Reshaping a nanobody against a bacterial thiamin pyrophosphokinase

The surface this nanobody covered on bacterial thiamin pyrophosphokinase was a patch of beta strands and neighbouring loops, part oily and part polar. All the structures and outcomes here were computed by a model, and none was measured.

The target sequence was: MPKGQHTVEKDKSYPYISFIPMTDDVELSLAGFKYNLARQMLNIGSTLTISNEIESLQAKVTVHDGLILQIRSTDLN

The starting nanobody was: EVQLVESGGGLVRAGGSLRLSCAASLRSPIFKIILMGWFRQDPGKEREFVAAITVELSTKSYPDSVKGRFTISKDNARNAVYLQMNNLKPEDTAVYYCAVVLLNRRTRAPRYYWGQGTQVTVSS

Predicted starting complex, target first:
């Protein structure tokens, strides 16, 4: 996900969403999620943004700095 | 929680190829790997993302610096990830680290693990 604001939506088939820092000094905001963040600093190896869930129809991901990978996943059972 | 065994590094001339391998051994069936990938770092430089592959969807990701030259792949049966590196340049010289993200199936608690690293040296 490049720098900027992104809208993400629920996916019934893949209910979990994770954001993995790919650089150090990632700055990220999440709104409309089960676990929201406001300009949170993350480094490579951080796990804070793993296994989140979308609660709003139009959840927002703002990448203020750095590079982040989005992962959608299913139930672990 | 997991052991990572990396291999395939070495010395190669510019323009050459190397293939890195990383096998993950989970110590308990409660853990599930959701992401496998590679990072690299030389002393005095920032750690750089190289490649990642998602386990469920097999979605591959690369930075522009290696796109078109490096290919990540996986073998789910072996819990292994591979990095095919073609058209190597001196700038690719670094220690390459295998990395995995795993979740506890019961709690969804995440863990990030690194291998010990394997040296890749590209001579002019």
């Amino acid at each position: 996900m490049p720098k900027g604001q992104h809208t993400v939506e629920k996916d019934k088939s893949y209910p979990y969403i994770s954001f993995i820092p790919m650089t150090d000094d990632v700055e990220l905001s999440l709104a409309g999620f089960k676990y929201n963040l406001a300009r949170q600093m993350l480094n490579i190896g951080s796990t804070l943004t793993i296994s989140n869930e979308i609660e709003s129809l139009q959840a927002k991901v703002t990448v203020h700095d750095g590079l982040i990978l989005q992962i959608r996943s299913t139930d672990l059972n | 929680e997991v052991q990572l065994v990396e291999s395939g590094g070495g010395l190669v001339r510019a323009g050459g190829s190397l293939r890195l391998s990383c096998a993950a051994s989970l110590r308990s069936p409660i853990f599930k790997i959701i992401l496998m990938g590679w990072f690299r770092q030389d002393p005095g430089k920032e750690r750089e993302f190289v490649a990642a592959i998602t386990v469920e969807l097999s979605t591959k990701s690369y930075p522009d610096s290696v796109k078109g030259r490096f290919t990540i792949s996986k073998d789910n049966a072996r819990n292994a990830v591979y990095l095919q590196m073609n058209n190597l340049k001196p700038e690719d010289t670094a220690v390459y680290y295998c990395a995995v993200v795993l979740l506890n199936r019961r709690t969804r608690a995440p863990r990030y693990y690194w291998g010990q690293g394997t040296q890749v040296t590209v001579s002019s």

Numbering ran sequentially along each chain, without an antibody scheme. Every mutation was in the binder, and each trial was built on and compared with the reference, meaning the best design so far.

We begin in CDR3 with R108P. The arginine lay against the target's Y16, S51 and L76 and hydrogen bonded to S51. The mutation was predicted to weaken affinity. Proline only grazed the target's I50, presumably lacking both the reach and the hydrogen bond donors to replace arginine.

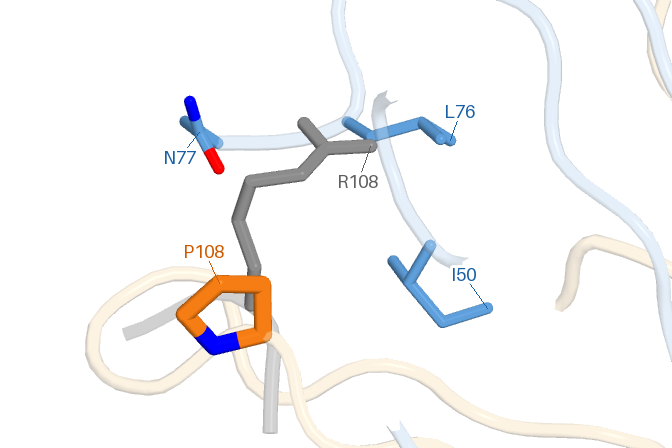
R108P near the target's I50, L76 and N77, with the old binder laid onto the new pose, the old side chain gray, the new one orange and target residues blue. These views use one predicted model apiece and draw its polar contacts as dashes; the text goes by what most predictions agree on, which may be fewer bonds.

Trial 2, R111K, changed a CDR3 residue with no steady target contact. The variant was predicted to bind about equally well. Lysine found no partner either, so this exchange of positive charges seemed to matter little, and it was not kept.

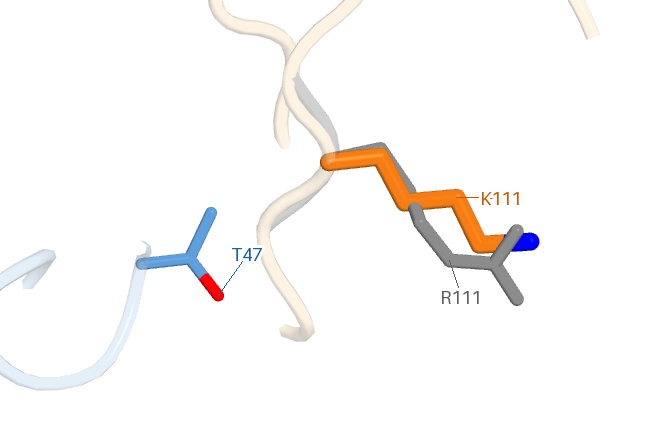
R111K beside the target's T47.

Next came L35D+L57I. In CDR1, L35 rested on the target's I20, L69 and I71, while L57 in CDR2 met its Y14. As modelled, the pair left the binder holding on far less tightly. No reliable pose emerged. Burying a charge among oily side chains was the likely cost, though the two mutations were not separated.

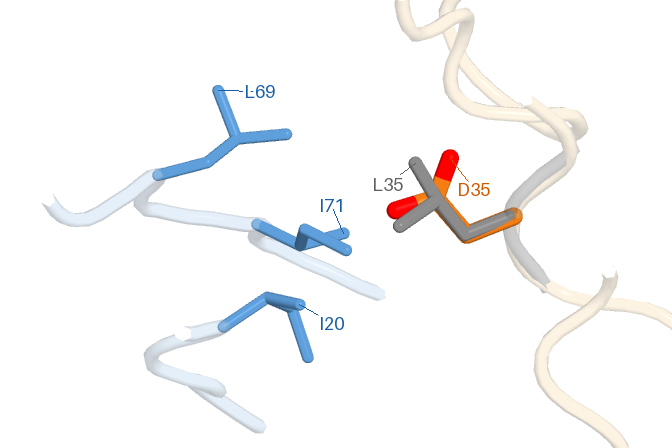
L35D laid onto the earlier pose, with the target's I20, L69 and I71.

Trial 4 was K32R+L103W+P110L. The binder's K32 and L103 both leaned on the target's L76, and P110 on its T47 and I50. Given these mutations, the variant was expected to equal the reference. The pose shifted: W103 met I50 and L76 and bonded to the L76 backbone, L110 met G45 and I50, and R32 only brushed the target. Framework contacts with the target's M22 and I44 thinned, perhaps cancelling the gains. The reference stayed.

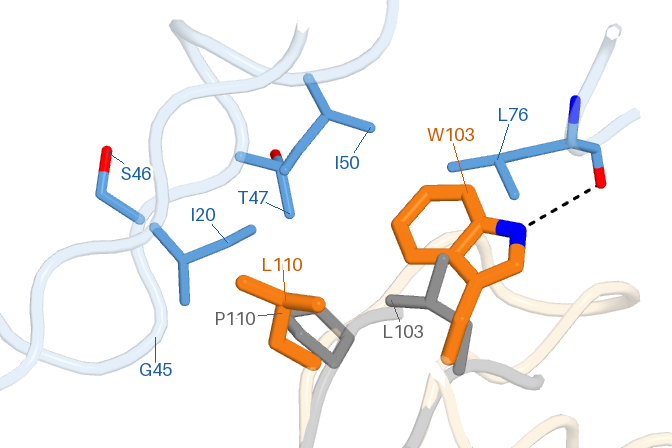
P110L and L103W near the target's G45, T47, I50 and L76, with the old binder laid onto the new pose.

In R105D+R108Y+Y112G, the original residues touched the target's L76, its Y16, S51 and L76, and its G45, respectively. With this combination, the binder was expected to bind far less tightly. The model could not place it with confidence. Losing two positive charges and an aromatic contact together may have stripped CDR3 of its hold.

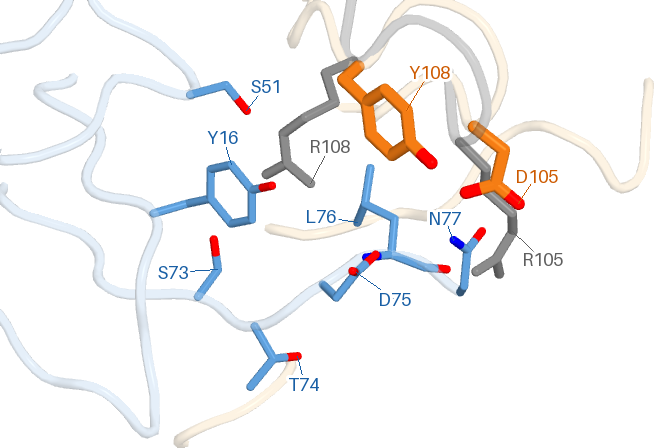
R108Y and R105D laid onto the earlier pose, with the target's Y16, S51, D75 and L76.

Trial 6, P29S+I34L+S61F, altered residues at the margins. P29 had no regular partner, I34 grazed the target's I50, and S61 grazed its L69. The set was predicted to improve affinity, and it became the reference. S29 and L34 still touched little, but F61 now rested on L69, and the binder's R108 formed a salt bridge with the target's D75. Either gain could have helped, and no single mutation could be credited.

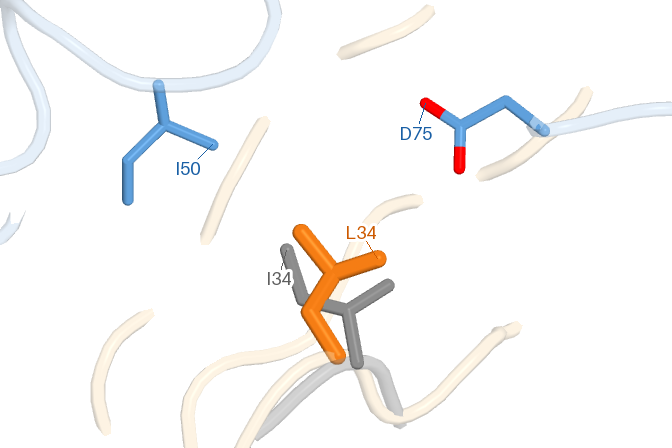
I34L with the target's I50 and D75.

Then came L35F+Y112W. In this reference, L35 touched the target's I20, and Y112 its G45 and T47. The variant was predicted to bind better, and both mutations were carried forward. F35 spread across the target's I20, M22, L69 and I71. W112 covered I20, I44 and G45 and hydrogen bonded to the backbone of G45 and S46. The larger rings likely filled out the hydrophobic surface more completely.

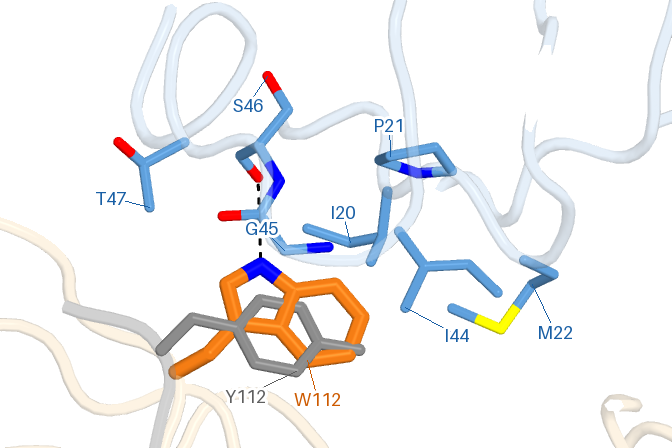
Y112W with the target's I20, I44, G45 and S46.

Trial 8 was L103S+R105K. L103 sat against the target's S51, while R105 lay along its D75 and hydrogen bonded to the D75 backbone and to N77. As computed, the pair loosened binding. S103 bonded to S51, but the binder's R108 lost its own bond there. K105 reached the N77 backbone while giving up that of D75. The rearranged polar network was apparently a poorer substitute.

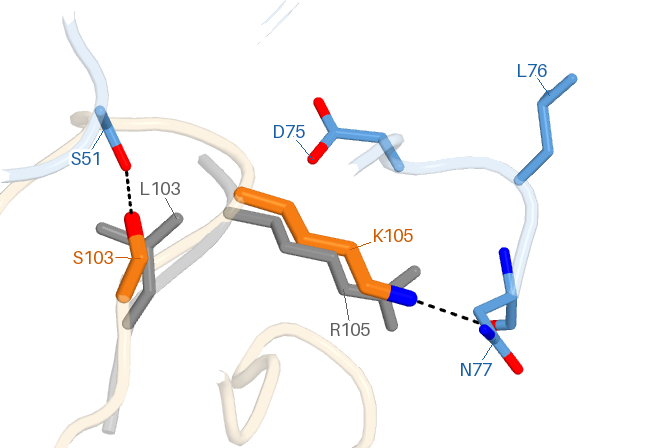
R105K and L103S with the target's S51, D75 and N77.

R108K+R111P followed. R108 touched the target's Y16, bonded to S51 and paired with D75, whereas R111 only skimmed T47. Given these changes, the variant was expected to fall short of the reference. K108 held no lasting contact, and P111 still skimmed T47. Positive charge alone seemed insufficient at 108, although the proline might also have disturbed the loop.

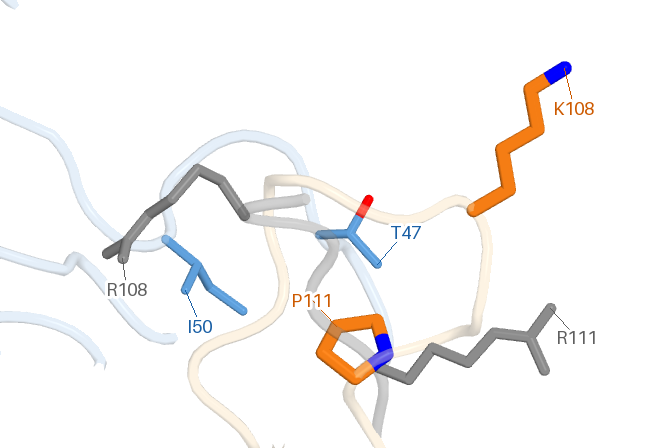
R108K and R111P near the target's T47 and I50, with the old binder laid onto the new pose.

Trial 10, F35W, enlarged the ring lying on the target's I20, M22, L69 and I71. With tryptophan, the binder was expected to bind about as tightly. W35 kept I20, M22 and I71 but let go of L69. The site evidently had room for a bigger aromatic without rewarding it, and phenylalanine stayed.

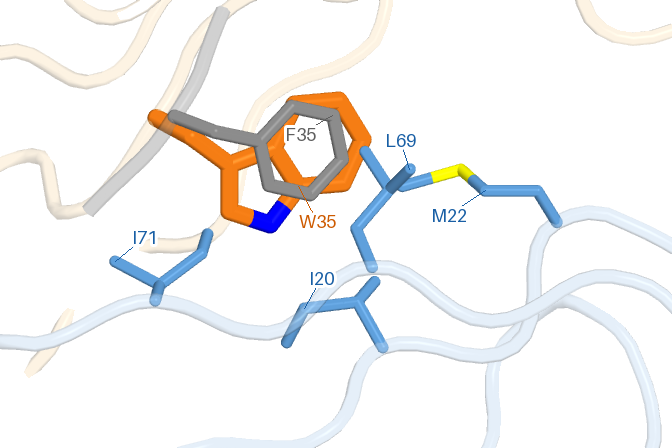
F35W with the target's I20, M22, L69 and I71.

Next was K32W+L34D+T54L. K32 hydrogen bonded to the target's backbone at T74 and L76, L34 lightly touched S18, I50, I71 and S73, and T54 rested on L69 and I71. Predicted affinity dropped sharply. L54 kept the same partners, but W32 lost the backbone bonds and D34 put an unpaired charge near I71. The binder's E46 also came close to the target's like-charged D25. Any of these might have contributed.

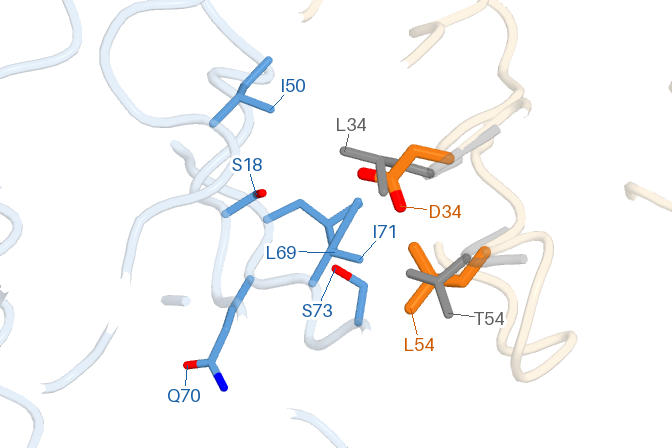
T54L and L34D with the target's S18, I50, L69 and I71.

Trial 12 was W112Q alone. The tryptophan covered the target's I20, I44 and G45 and bonded to the backbone of G45 and S46. This variant was predicted to bind far worse. Glutamine retained only the touch on G45. With the position isolated, the result suggested that the broad ring mattered greatly and that a flexible polar chain could not replace it.

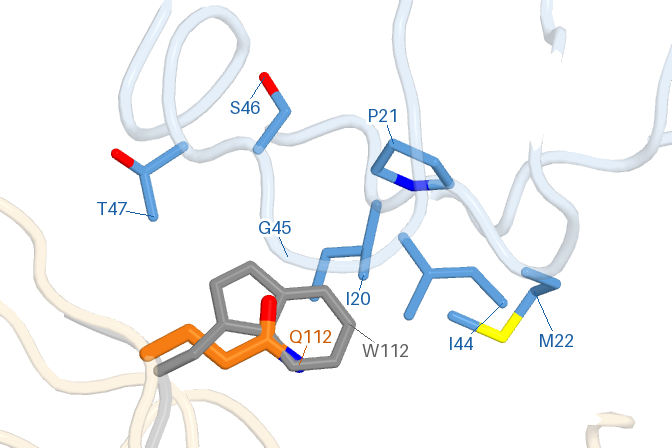
W112Q with the target's I20, I44, G45 and S46.

In F35R+L57P, the phenylalanine had covered the target's I20, M22, L69 and I71, and the leucine had met its Y14. These mutations were predicted to leave the binder much more weakly attached. No dependable pose was found. As with aspartate earlier, a charge at 35 plausibly suited the oily patch badly, but position 57 changed both times, and proline could have distorted CDR2.

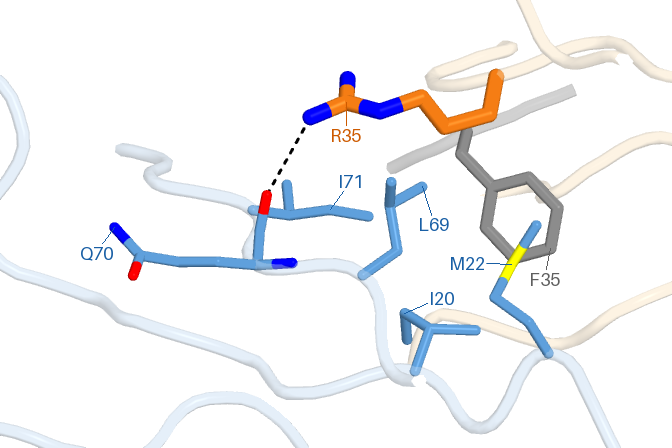
F35R with the target's I20, M22, L69 and I71.

Trial 14, L34A+F35L, trimmed the lightly touching L34 and the ring that spanned the target's I20, M22, L69 and I71. Given the pair, the variant was expected to fall far below the reference. A34 had no steady contact, and L35 kept the others but missed M22. Both remained hydrophobic, so lost volume was the likely problem.

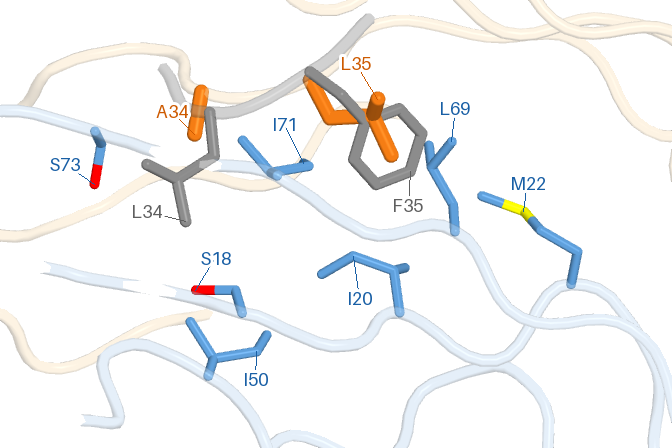
F35L and L34A with the target's I20, M22, L69 and I71.

We turn to K32R+R108H. K32 bonded to the target's backbone at T74 and L76, and R108 engaged its Y16, S51 and D75. With these mutations, the binder was expected to hold about as tightly. R32 bonded to the backbone at T74 and N77, while H108 lay against Y16 and S51 and hydrogen bonded to D75. Each seemed to preserve much of the old role, and the reference was unchanged.

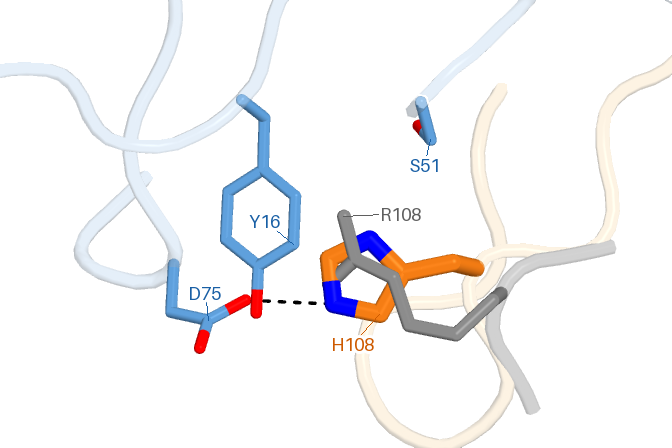
R108H with the target's Y16, S51 and D75.

Trial 16, P110N, replaced the proline resting on the target's T47 and I50. It was predicted to strengthen affinity and became the new reference. N110 hydrogen bonded to the target's S18, S51 and the I50 backbone, and nestled against I20, T49 and I50. Its own backbone also bonded to that of T49. Asparagine offers a polar amide and the backbone NH that proline lacks, which likely explained the gain. The leucine tried here earlier, among other mutations, had formed none of these bonds.

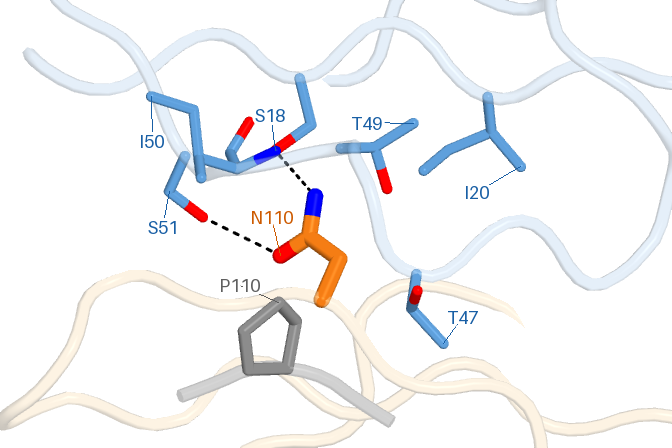
P110N with the target's S18, I20, T49, I50 and S51.

Then came L103P+R108K+R111Y. L103 only brushed the target around S51 and D75. R108 met Y16, paired with D75 and shared a backbone bond with S51, and R111 now bonded to the T47 backbone. The variant's computed binding was far worse. The pose moved, K108 again lost its partners, Y111 merely skimmed T47, and P103 touched little. The binder's F35 also slipped off I20, suggesting that disruption in CDR3 had spread across the interface.

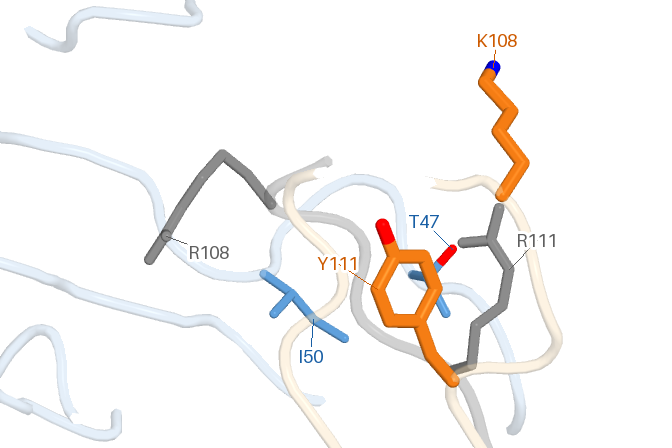
R108K and R111Y near the target's T47 and I50, with the old binder laid onto the new pose.

Trial 18, R108Y, changed only the arginine that engaged the target's Y16, S51 and D75. As modelled, it left the binder gripping far less tightly. Tyrosine only grazed D75, and the binder's R105 lost its hold on that aspartate too. The bulky ring apparently could not fit against the partners that arginine and the smaller histidine had both found.

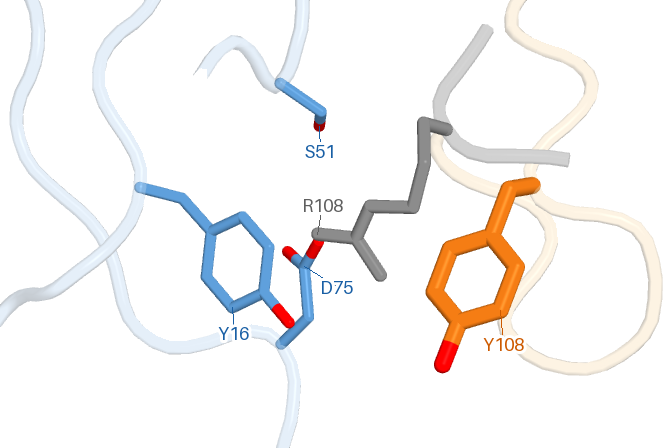
R108Y with the target's Y16, S51 and D75.

The best design overall was therefore the one from trial 16, carrying P29S+I34L+L35F+S61F+P110N+Y112W. It was predicted to bind far better than the start, with a confidently modelled interface.

Its sequence was: EVQLVESGGGLVRAGGSLRLSCAASLRSSIFKILFMGWFRQDPGKEREFVAAITVELSTKFYPDSVKGRFTISKDNARNAVYLQMNNLKPEDTAVYYCAVVLLNRRTRANRWYWGQGTQVTVSS

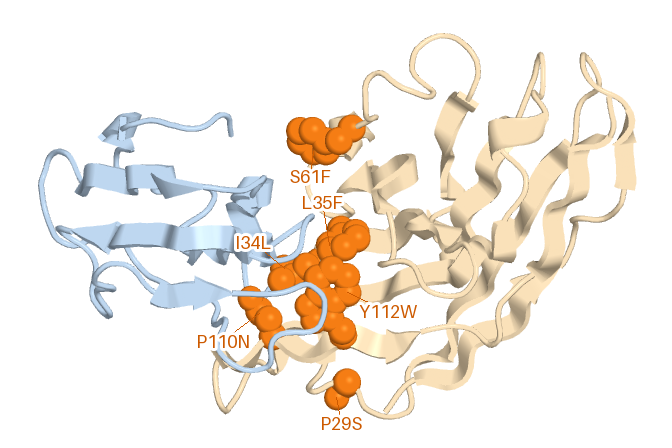
The final complex, with the target pale blue, the binder pale orange and the side chains that differ from the start as orange spheres.

So what did this target want? The predictions favored large aromatics over its oily surface: phenylalanine or tryptophan at binder position 35, over the target's I20, M22 and I71, and tryptophan at 112, over I20, I44 and G45. Around them, the binder's L34, T54 and F61 covered the target's I71 and L69, and framework residues F39, F49 and W114 covered M22 and I44, though none was tested alone.

Along the polar edge, the predictions favored side chains that fitted their hydrogen bonding partners. That meant asparagine at binder position 110 for the target's S18 and S51, and arginine at 108 for Y16 and D75, with histidine a possible substitute. Arginine at 105 and lysine or arginine at 32 accompanied these, holding the target's stretch from T74 to N77.

The clearest things to avoid, by prediction, were glutamine at 112 and proline or tyrosine at 108. Less certainly, because they came with other mutations, the model also disfavored lysine at 108 and either charge or smaller side chains at 34 and 35.